Fitting a nanobody to a TfoX N-terminal domain

How can a binder cover a surface that is both greasy and charged? This site, on a TfoX N-terminal domain-containing protein from Alphaproteobacteria, mixes methionines and aromatic rings with lysines and arginines across strands and loops. Burying nonpolar groups is favorable, but burying a charge without a partner is costly. All structures and binding effects here are predictions from evaluating modelled interfaces, not measurements.

Target: MDDRLKTEWYKLVRAMMAAHSDIESGRMMSADALLCRGKVFVFFSTKGGGIGLGARVGREADVSMLGLSHWQHLAPFKTKPPMKDWIVVGEADQAQWRKVADHCYKKALKRT

Starting nanobody: EVQLVESGGGLVQAGGSLRLSCVASGITIENYIMAWYRQPPGNERDWVATIEDDDTEYADSVKGRFTVSRDNAKNTLYLQMNSLEPEDTATYYCWDFNDQIWGQGTLVTVSS

Predicted structure:
């Protein structure tokens, strides 16, 4: 467990909740998460793609537009393809976590 | 469209057992991360259990008493609840992580 990354997650949580009154902290299963309108848009991932920011980018997201170098699709199943809706942004791109969270928050506002 | 329909709730005495079912349509639950949550009266929804492939995970408060499973042929998720306690009283929800869709819930009341 990387305590430094968890500390950065808590900083992100505080920043996002201070910026937006409709963001709630909560849980996605066993993981800490941020929710918008009852739906998780980011969480602190420890499985299925390494330790990092789990982020719901959407089915048709062009992740290349986010300028990330160390990310992968969330892959919670050993025998099945990775989930296209979700990515995990690792330590190498930790500085980009806020940008990714802002992007996913905006997409969450558009989902019905 | 994705629909999740829970059933099996009811009134049960403390120490008793109950099995909840969640019938899914519009998805093949074998390929999905599925979870149970519960909402005690007057409180927030709490995570209970998750199943992904053959892996299961449980909240500490239910470990050893509750078992999540599924029947892929019936496209149905189950929650076996044993040694029930009054604090297990809640509306139980089935949840599809991939689409973040909730069922309507089924009420479980555990009397002392």
């Amino acid at each position: 467990m990387d305590d430094r990354l968890k500390t950065e997650w808590y900083k992100l949580v505080r920043a996002m909740m201070a910026a937006h009154s409709d963001i709630e902290s909560g849980r996605m299963m066993s993981a800490d998460a941020l929710l918008c309108r009852g739906k998780v848009f980011v969480f602190f991932s420890t499985k299925g793609g390494g330790i990092g920011l789990g982020a719901r980018v959407g089915r048709e997201a062009d992740v290349s537009m986010l300028g990330l170098s160390h990310w992968q699709h969330l892959a919670p199943f050993k025998t099945k393809p990775p989930m296209k809706d979700w990515i995990v942004v690792g330590e190498a791109d930790q500085a980009q976590w806020r940008k990714v969270a802002d992007h996913c928050y905006k997409k969450a506002l558009k989902r019905t | 469209e994705v629909q999740l329909v829970e059933s099996g709730g009811g009134l049960v005495q403390a120490g008793g057992s109950l099995r909840l079912s969640c019938v899914a349509s519009g998805i093949t639950i074998e390929n999905y991360i599925m979870a149970w949550y519960r909402q005690p009266p007057g409180n927030e929804r709490d995570w209970v259990a998750t199943i992904e492939d053959d892996d299961t995970e449980y909240a500490d408060s239910v470990k050893g008493r509750f078992t999540v499973s599924r029947d892929n042929a019936k496209n149905t998720l189950y929650l076996q609840m044993n040694s029930l306690e009054p604090e297990d009283t809640a509306t139980y929800y089935c949840w599809d992580f991939n689409d973040q869709i909730w069922g309507q819930g089924t009420l479980v009341t555990v009397s002392s």

Numbering is sequential along each chain. Mutations are always in the binder, and each mutant is built from and compared with the incumbent, the best design so far. The first incumbent has no reliable modelled pose.

(1) What does D53N, which removes a negative charge from CDR2, do? Computed binding goes down. Neither version settles into a dependable pose, so contacts cannot explain why.

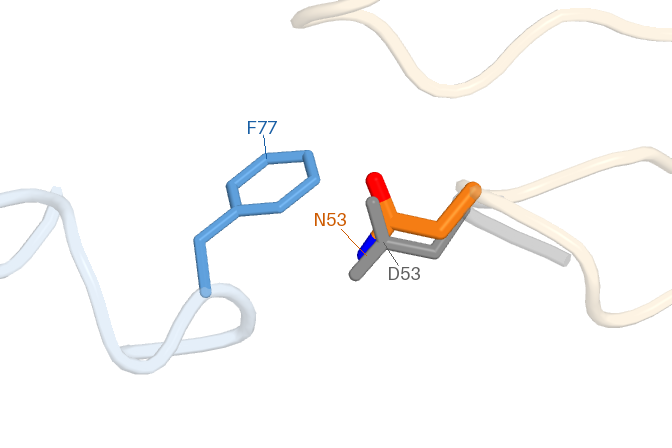
D53N near target F77, with the old binder overlaid on the new pose, the old side chain gray, the new one orange and target residues blue. Each close-up shows one of several predicted models, with close polar atoms joined by dashes; the text counts only contacts that most of the models share.

(2) How do two glycines, E30G in CDR1 and Q100G in CDR3, fare? They are predicted to diminish binding. Glycine removes side chains and loosens loops, but with placement still uncertain, the cause is unknown.

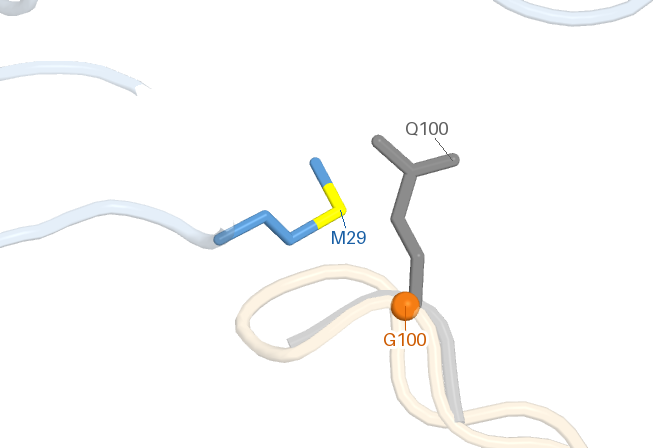
Q100G and target M29, with the old binder overlaid on the new pose.

(3) What if E30I and F97W add nonpolar bulk to CDR1 and CDR3? The modelled interface deteriorates. There is again no trustworthy pose from which to judge either mutation.

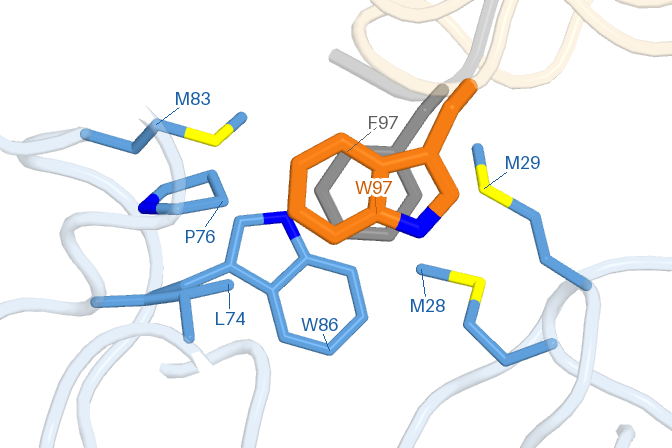
F97W with target M28, M29, L74, P76, M83 and W86.

(4) What follows from E57D in CDR2 with N98M and D99G in CDR3? The trio is expected to reduce affinity. It strips two polar side chains from CDR3, but the binder's position remains unresolved.

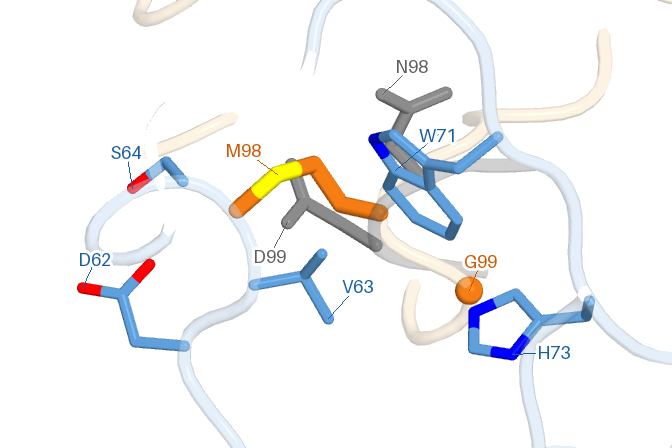
N98M and D99G with target D62, V63, S64, W71 and H73, the old binder overlaid on the new pose.

(5) How does Y32S in CDR1 combine with T50N in CDR2? Computed binding goes up, and this mutant becomes the incumbent. A credible pose emerges, with binder N50 against target M29 and binder S32 just grazing target F77. Removing the tyrosine ring may let the surfaces approach, though neither mutation is tested alone.

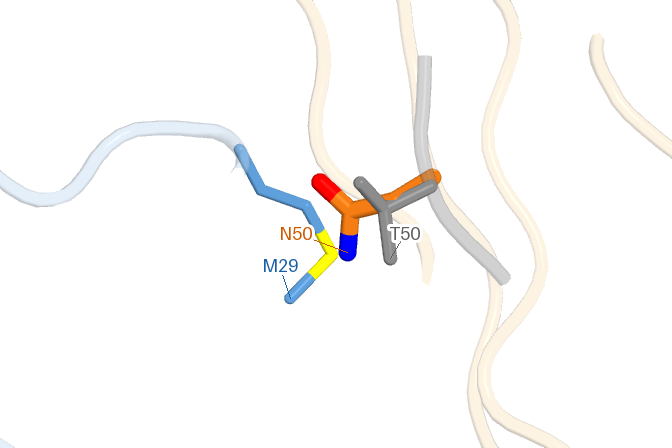
T50N beside target M29.

(6) Does shortening a CDR2 acid with E52D matter? Computed binding is essentially unchanged, so the incumbent stays. Binder E52 only brushes target P76 and F77, whereas D52 rests against F77 and K80 and forms a salt bridge with that lysine. Binder F97 also reaches target M29. However, binder N31, I33 and D53 lose packing on target K80, P76 and F77 respectively, which plausibly cancels the gains.

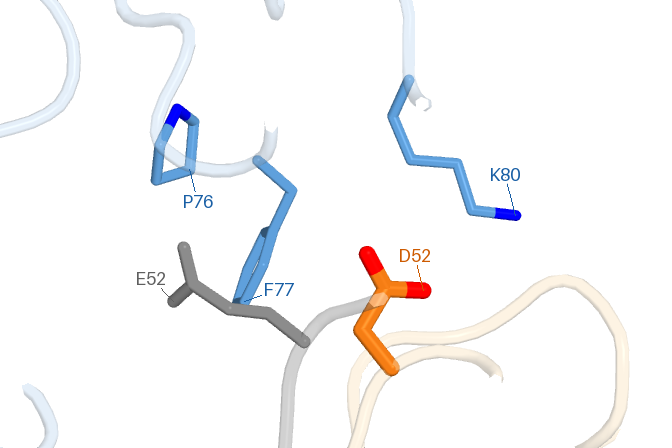
E52D with target P76, F77 and K80.

(7) What happens when F97R puts a charge in CDR3? The modelled interface deteriorates. Binder F97 nestles among target M28, L74, M83 and W86, while the arginine mutant has no reliable pose. This nonpolar pocket probably cannot compensate a buried charge.

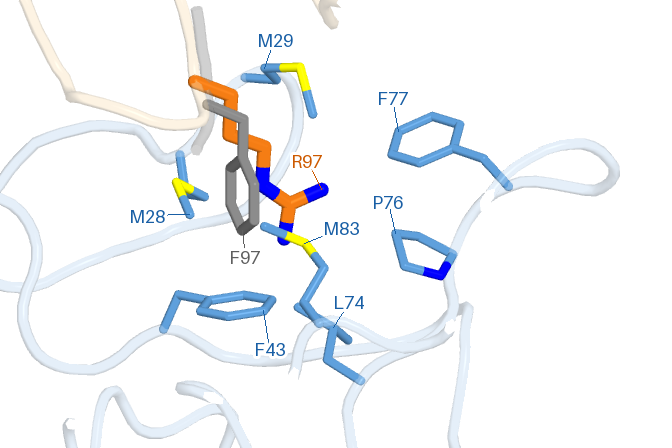
F97R with target M28, M29, F43, L74, P76, F77 and M83.

(8) What about N31I in CDR1 with D99M and Q100N in CDR3? Computed binding drops steeply, and the pose becomes uncertain. In the incumbent, binder N31 lies against target K80, and binder D99 and Q100 make backbone hydrogen bonds to target K39. Q100 also packs against target K39 and V40 and hydrogen-bonds to the V40 backbone. The shorter asparagine may not reach that strand, but the three effects cannot be separated.

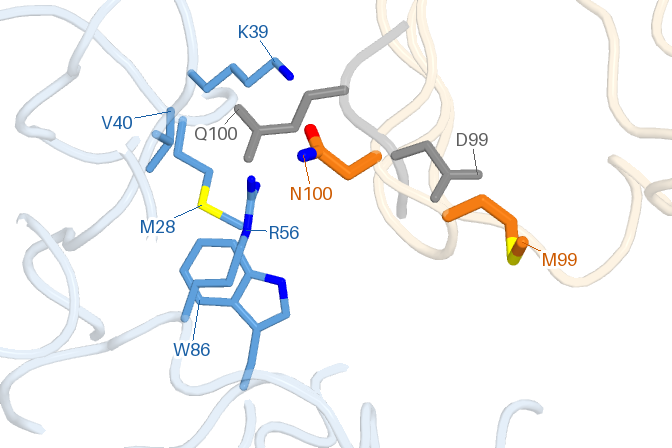
Q100N and D99M with target M28, K39, V40, R56 and W86.

(9) How does another ring, F97H, behave in CDR3? It is predicted to diminish binding greatly. Phenylalanine's packing against target M28, L74, M83 and W86 gives way to an unresolved pose. Histidine is aromatic but polar, which suggests that the pocket cares more about hydrophobicity than about a ring.

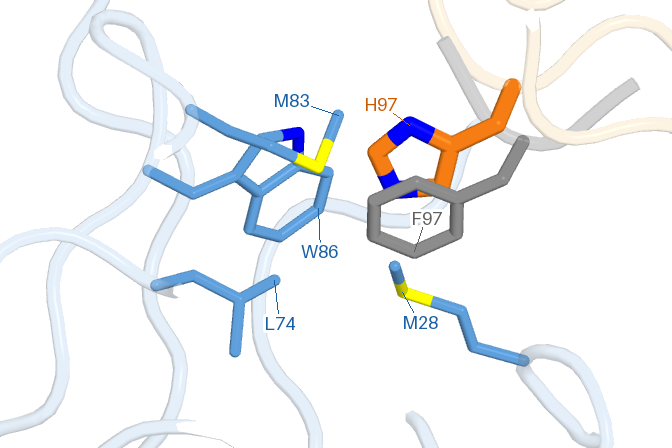
F97H with target M28, L74, M83 and W86.

(10) What does the CDR2 charge reversal E57K do? It is expected to reduce affinity. Binder E57 hydrogen-bonds to target S30 and forms a salt bridge with target K47. The new lysine merely skims S30 and is probably repelled by K47. Binder N31 also leaves target K80, and binder D53 loses its hydrogen bond to the target K78 backbone.

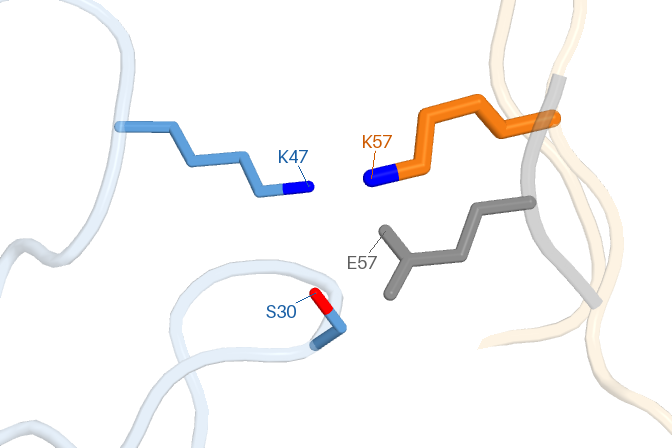
E57K with target S30 and K47.

(11) How do S32F, N50E and Q100L, one in each CDR, fare? The modelled interface deteriorates severely. With no dependable pose, the contacts of binder S32, N50 and Q100 with target F77, M29 and K39/V40 respectively can no longer be traced. A restored ring at 32, a charge beside methionine and the loss of a hydrogen-bonding amide are all plausible causes.

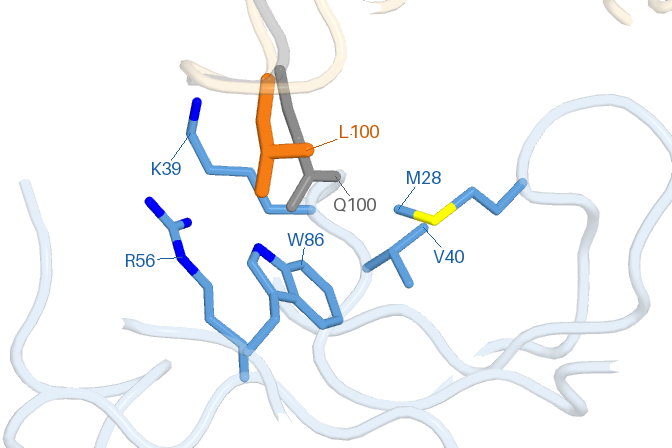
Q100L with target M28, K39, V40, R56 and W86, the mutant overlaid on the earlier design's pose.

(12) What comes of E52F and D55E in CDR2? The pair is predicted to boost binding and is carried forward. Where E52 only brushed target P76 and F77, F52 packs against F77 and K80. Binder D55 had no steady partner, but the longer E55 reaches target F77. Covering that ring and the lysine's hydrocarbon stem apparently outweighs two losses: binder N31's packing on target K80 and binder Q100's backbone bond to target K39.

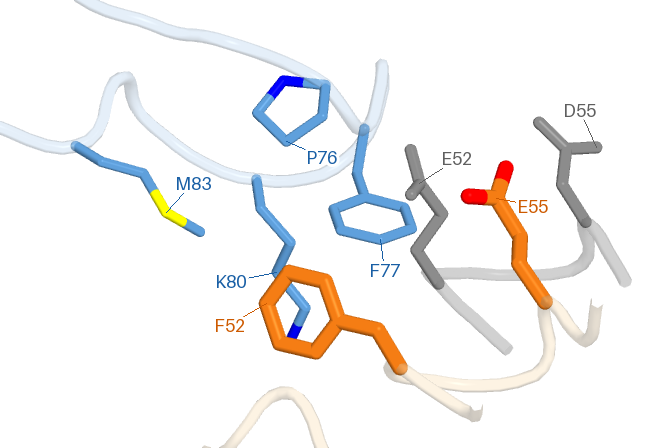
E52F and D55E with target P76, F77, K80 and M83.

(13) What is the effect of adding an acid to CDR3 with N98E? Computed binding rises sharply, giving a new incumbent. Binder residue 98 keeps its backbone hydrogen bond to target R56 and gains a salt bridge with target R59, although it now lies near the like charge of target D85. Binder I33 and F52 also gain packing on target K80 and T79 respectively, and binder E55 hydrogen-bonds to the target K78 backbone. The benefit may therefore come from both charge pairing and a closer overall fit.

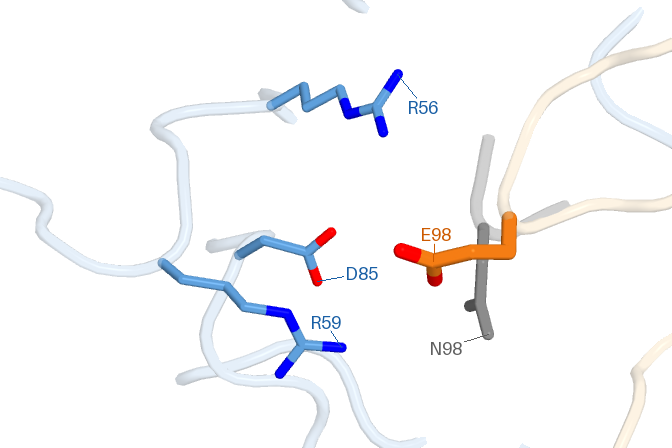
N98E with target R56, R59 and D85.

(14) What if F52W enlarges the CDR2 ring while E98Q neutralizes the CDR3 acid? The pair is expected to reduce affinity substantially. Binder Q98 retains the backbone bond to target R56 but loses the R59 salt bridge. Binder W52 stays on target F77, trading T79 and K80 for target K47. Binder I33 also comes off target K80, and binder E55 off target F77 and K78. Lost charge pairing and an oversized ring could each contribute.

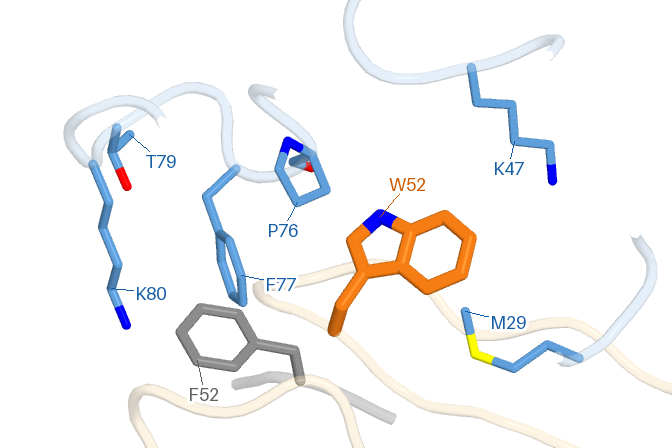
F52W with target M29, K47, P76, F77, T79 and K80.

(15) How do D53N in CDR2 and F97L and D99M in CDR3 act together? The modelled interface improves, and all three are kept. Binder L97 holds target M28, M83 and W86, though not M29, which F97 was touching. Binder M99 preserves the backbone bond to target K39. Binder N53 gives up the aspartate's hydrogen bond to target T79, and binder W95 leaves target M28. These contacts do not explain the gain. D53N and D99M both appeared in earlier losing mutants, so context matters.

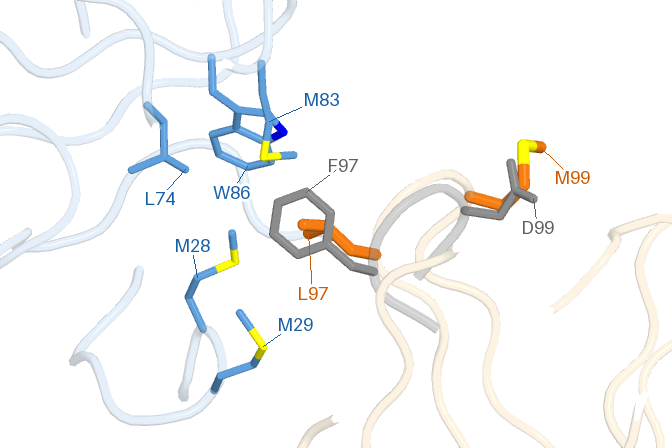
F97L and D99M with target M28, M29, L74, M83 and W86.

(16) What follows from E55Q in CDR2 and L97V in CDR3? Computed binding falls a long way. Binder E55 packs against target F77 and K78 and hydrogen-bonds to the K78 and T79 backbone and the T79 side chain, whereas Q55 keeps only the F77 contact. Binder V97 touches target M28 and M29 but misses M83 and W86. Binder Y37 and W47 gain contact with target R27, and binder W95 shifts from target M29 to M28, while binder I33 loses target M29 and M83. A weaker hydrogen-bond acceptor and an underfilled pocket may both be responsible.

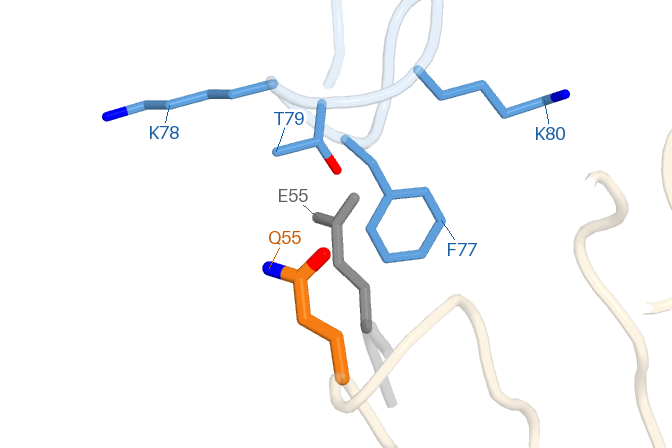
E55Q with target F77, K78, T79 and K80.

(17) How does CDR2 respond to N50D, F52L and E55T? They are predicted to diminish binding markedly, and no reliable pose remains. Binder residue 50 becomes charged where it met target M29, residue 52 loses the ring that covered target F77, T79 and K80, and residue 55 is probably too short for its former hydrogen bonds. Their shares of the loss are unknown.

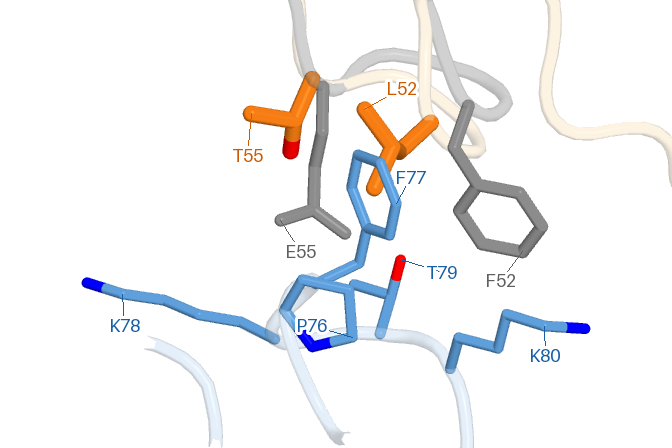
F52L and E55T with target P76, F77, K78, T79 and K80, the mutant overlaid on the earlier design's pose.

The best design overall is mutant 15, which carries Y32S, T50N, E52F, D53N, D55E, F97L, N98E and D99M. Its interface is confidently modelled, and its predicted binding far exceeds that of the start.

Final nanobody: EVQLVESGGGLVQAGGSLRLSCVASGITIENSIMAWYRQPPGNERDWVANIFNDETEYADSVKGRFTVSRDNAKNTLYLQMNSLEPEDTATYYCWDLEMQIWGQGTLVTVSS

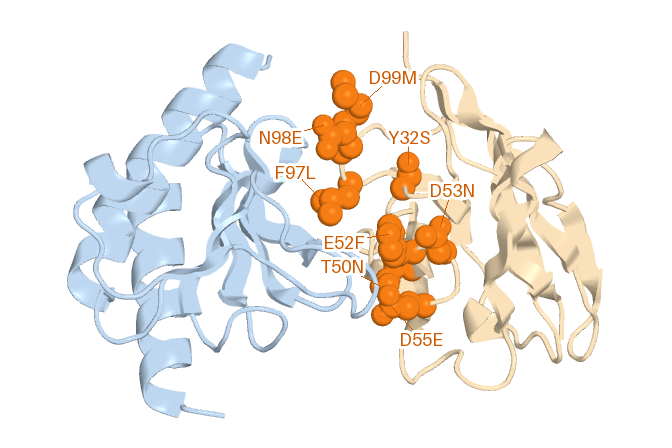
The final complex, with the target pale blue, the binder pale orange and side chains that differ from the start as orange spheres.

What does this target want? The predictions favor nonpolar cover for its methionines and rings: leucine or phenylalanine at binder 97 against target M28, M83 and W86, phenylalanine at binder 52 against target F77, T79 and K80, and binder I33 spanning target M29, F77, K80 and M83. Binder W47, W95 and a neutral N50 surround target M29, and the best designs have a small serine at binder 32.

Around this core, the predictions favor well-placed polar groups. Binder E55 hydrogen-bonds to the target's K78–T79 loop, framework Y37 to the backbone of target R27 and M29, and binder Q100 to the backbone of target V40. Framework D46 pairs with target R27, while binder 98 and 99 make backbone bonds to target R56 and K39. Glutamate is favored at binder 98, although its salt bridge with target R59 is not evident in the final model.

The clearest things to avoid are a charged or polar side chain at binder 97 and a positive charge at binder 57. Neutralizing binder 55 or 98, resizing the ring at 52, shrinking 97 to valine and replacing Q100 also look unfavorable, but that evidence comes only from combined mutations.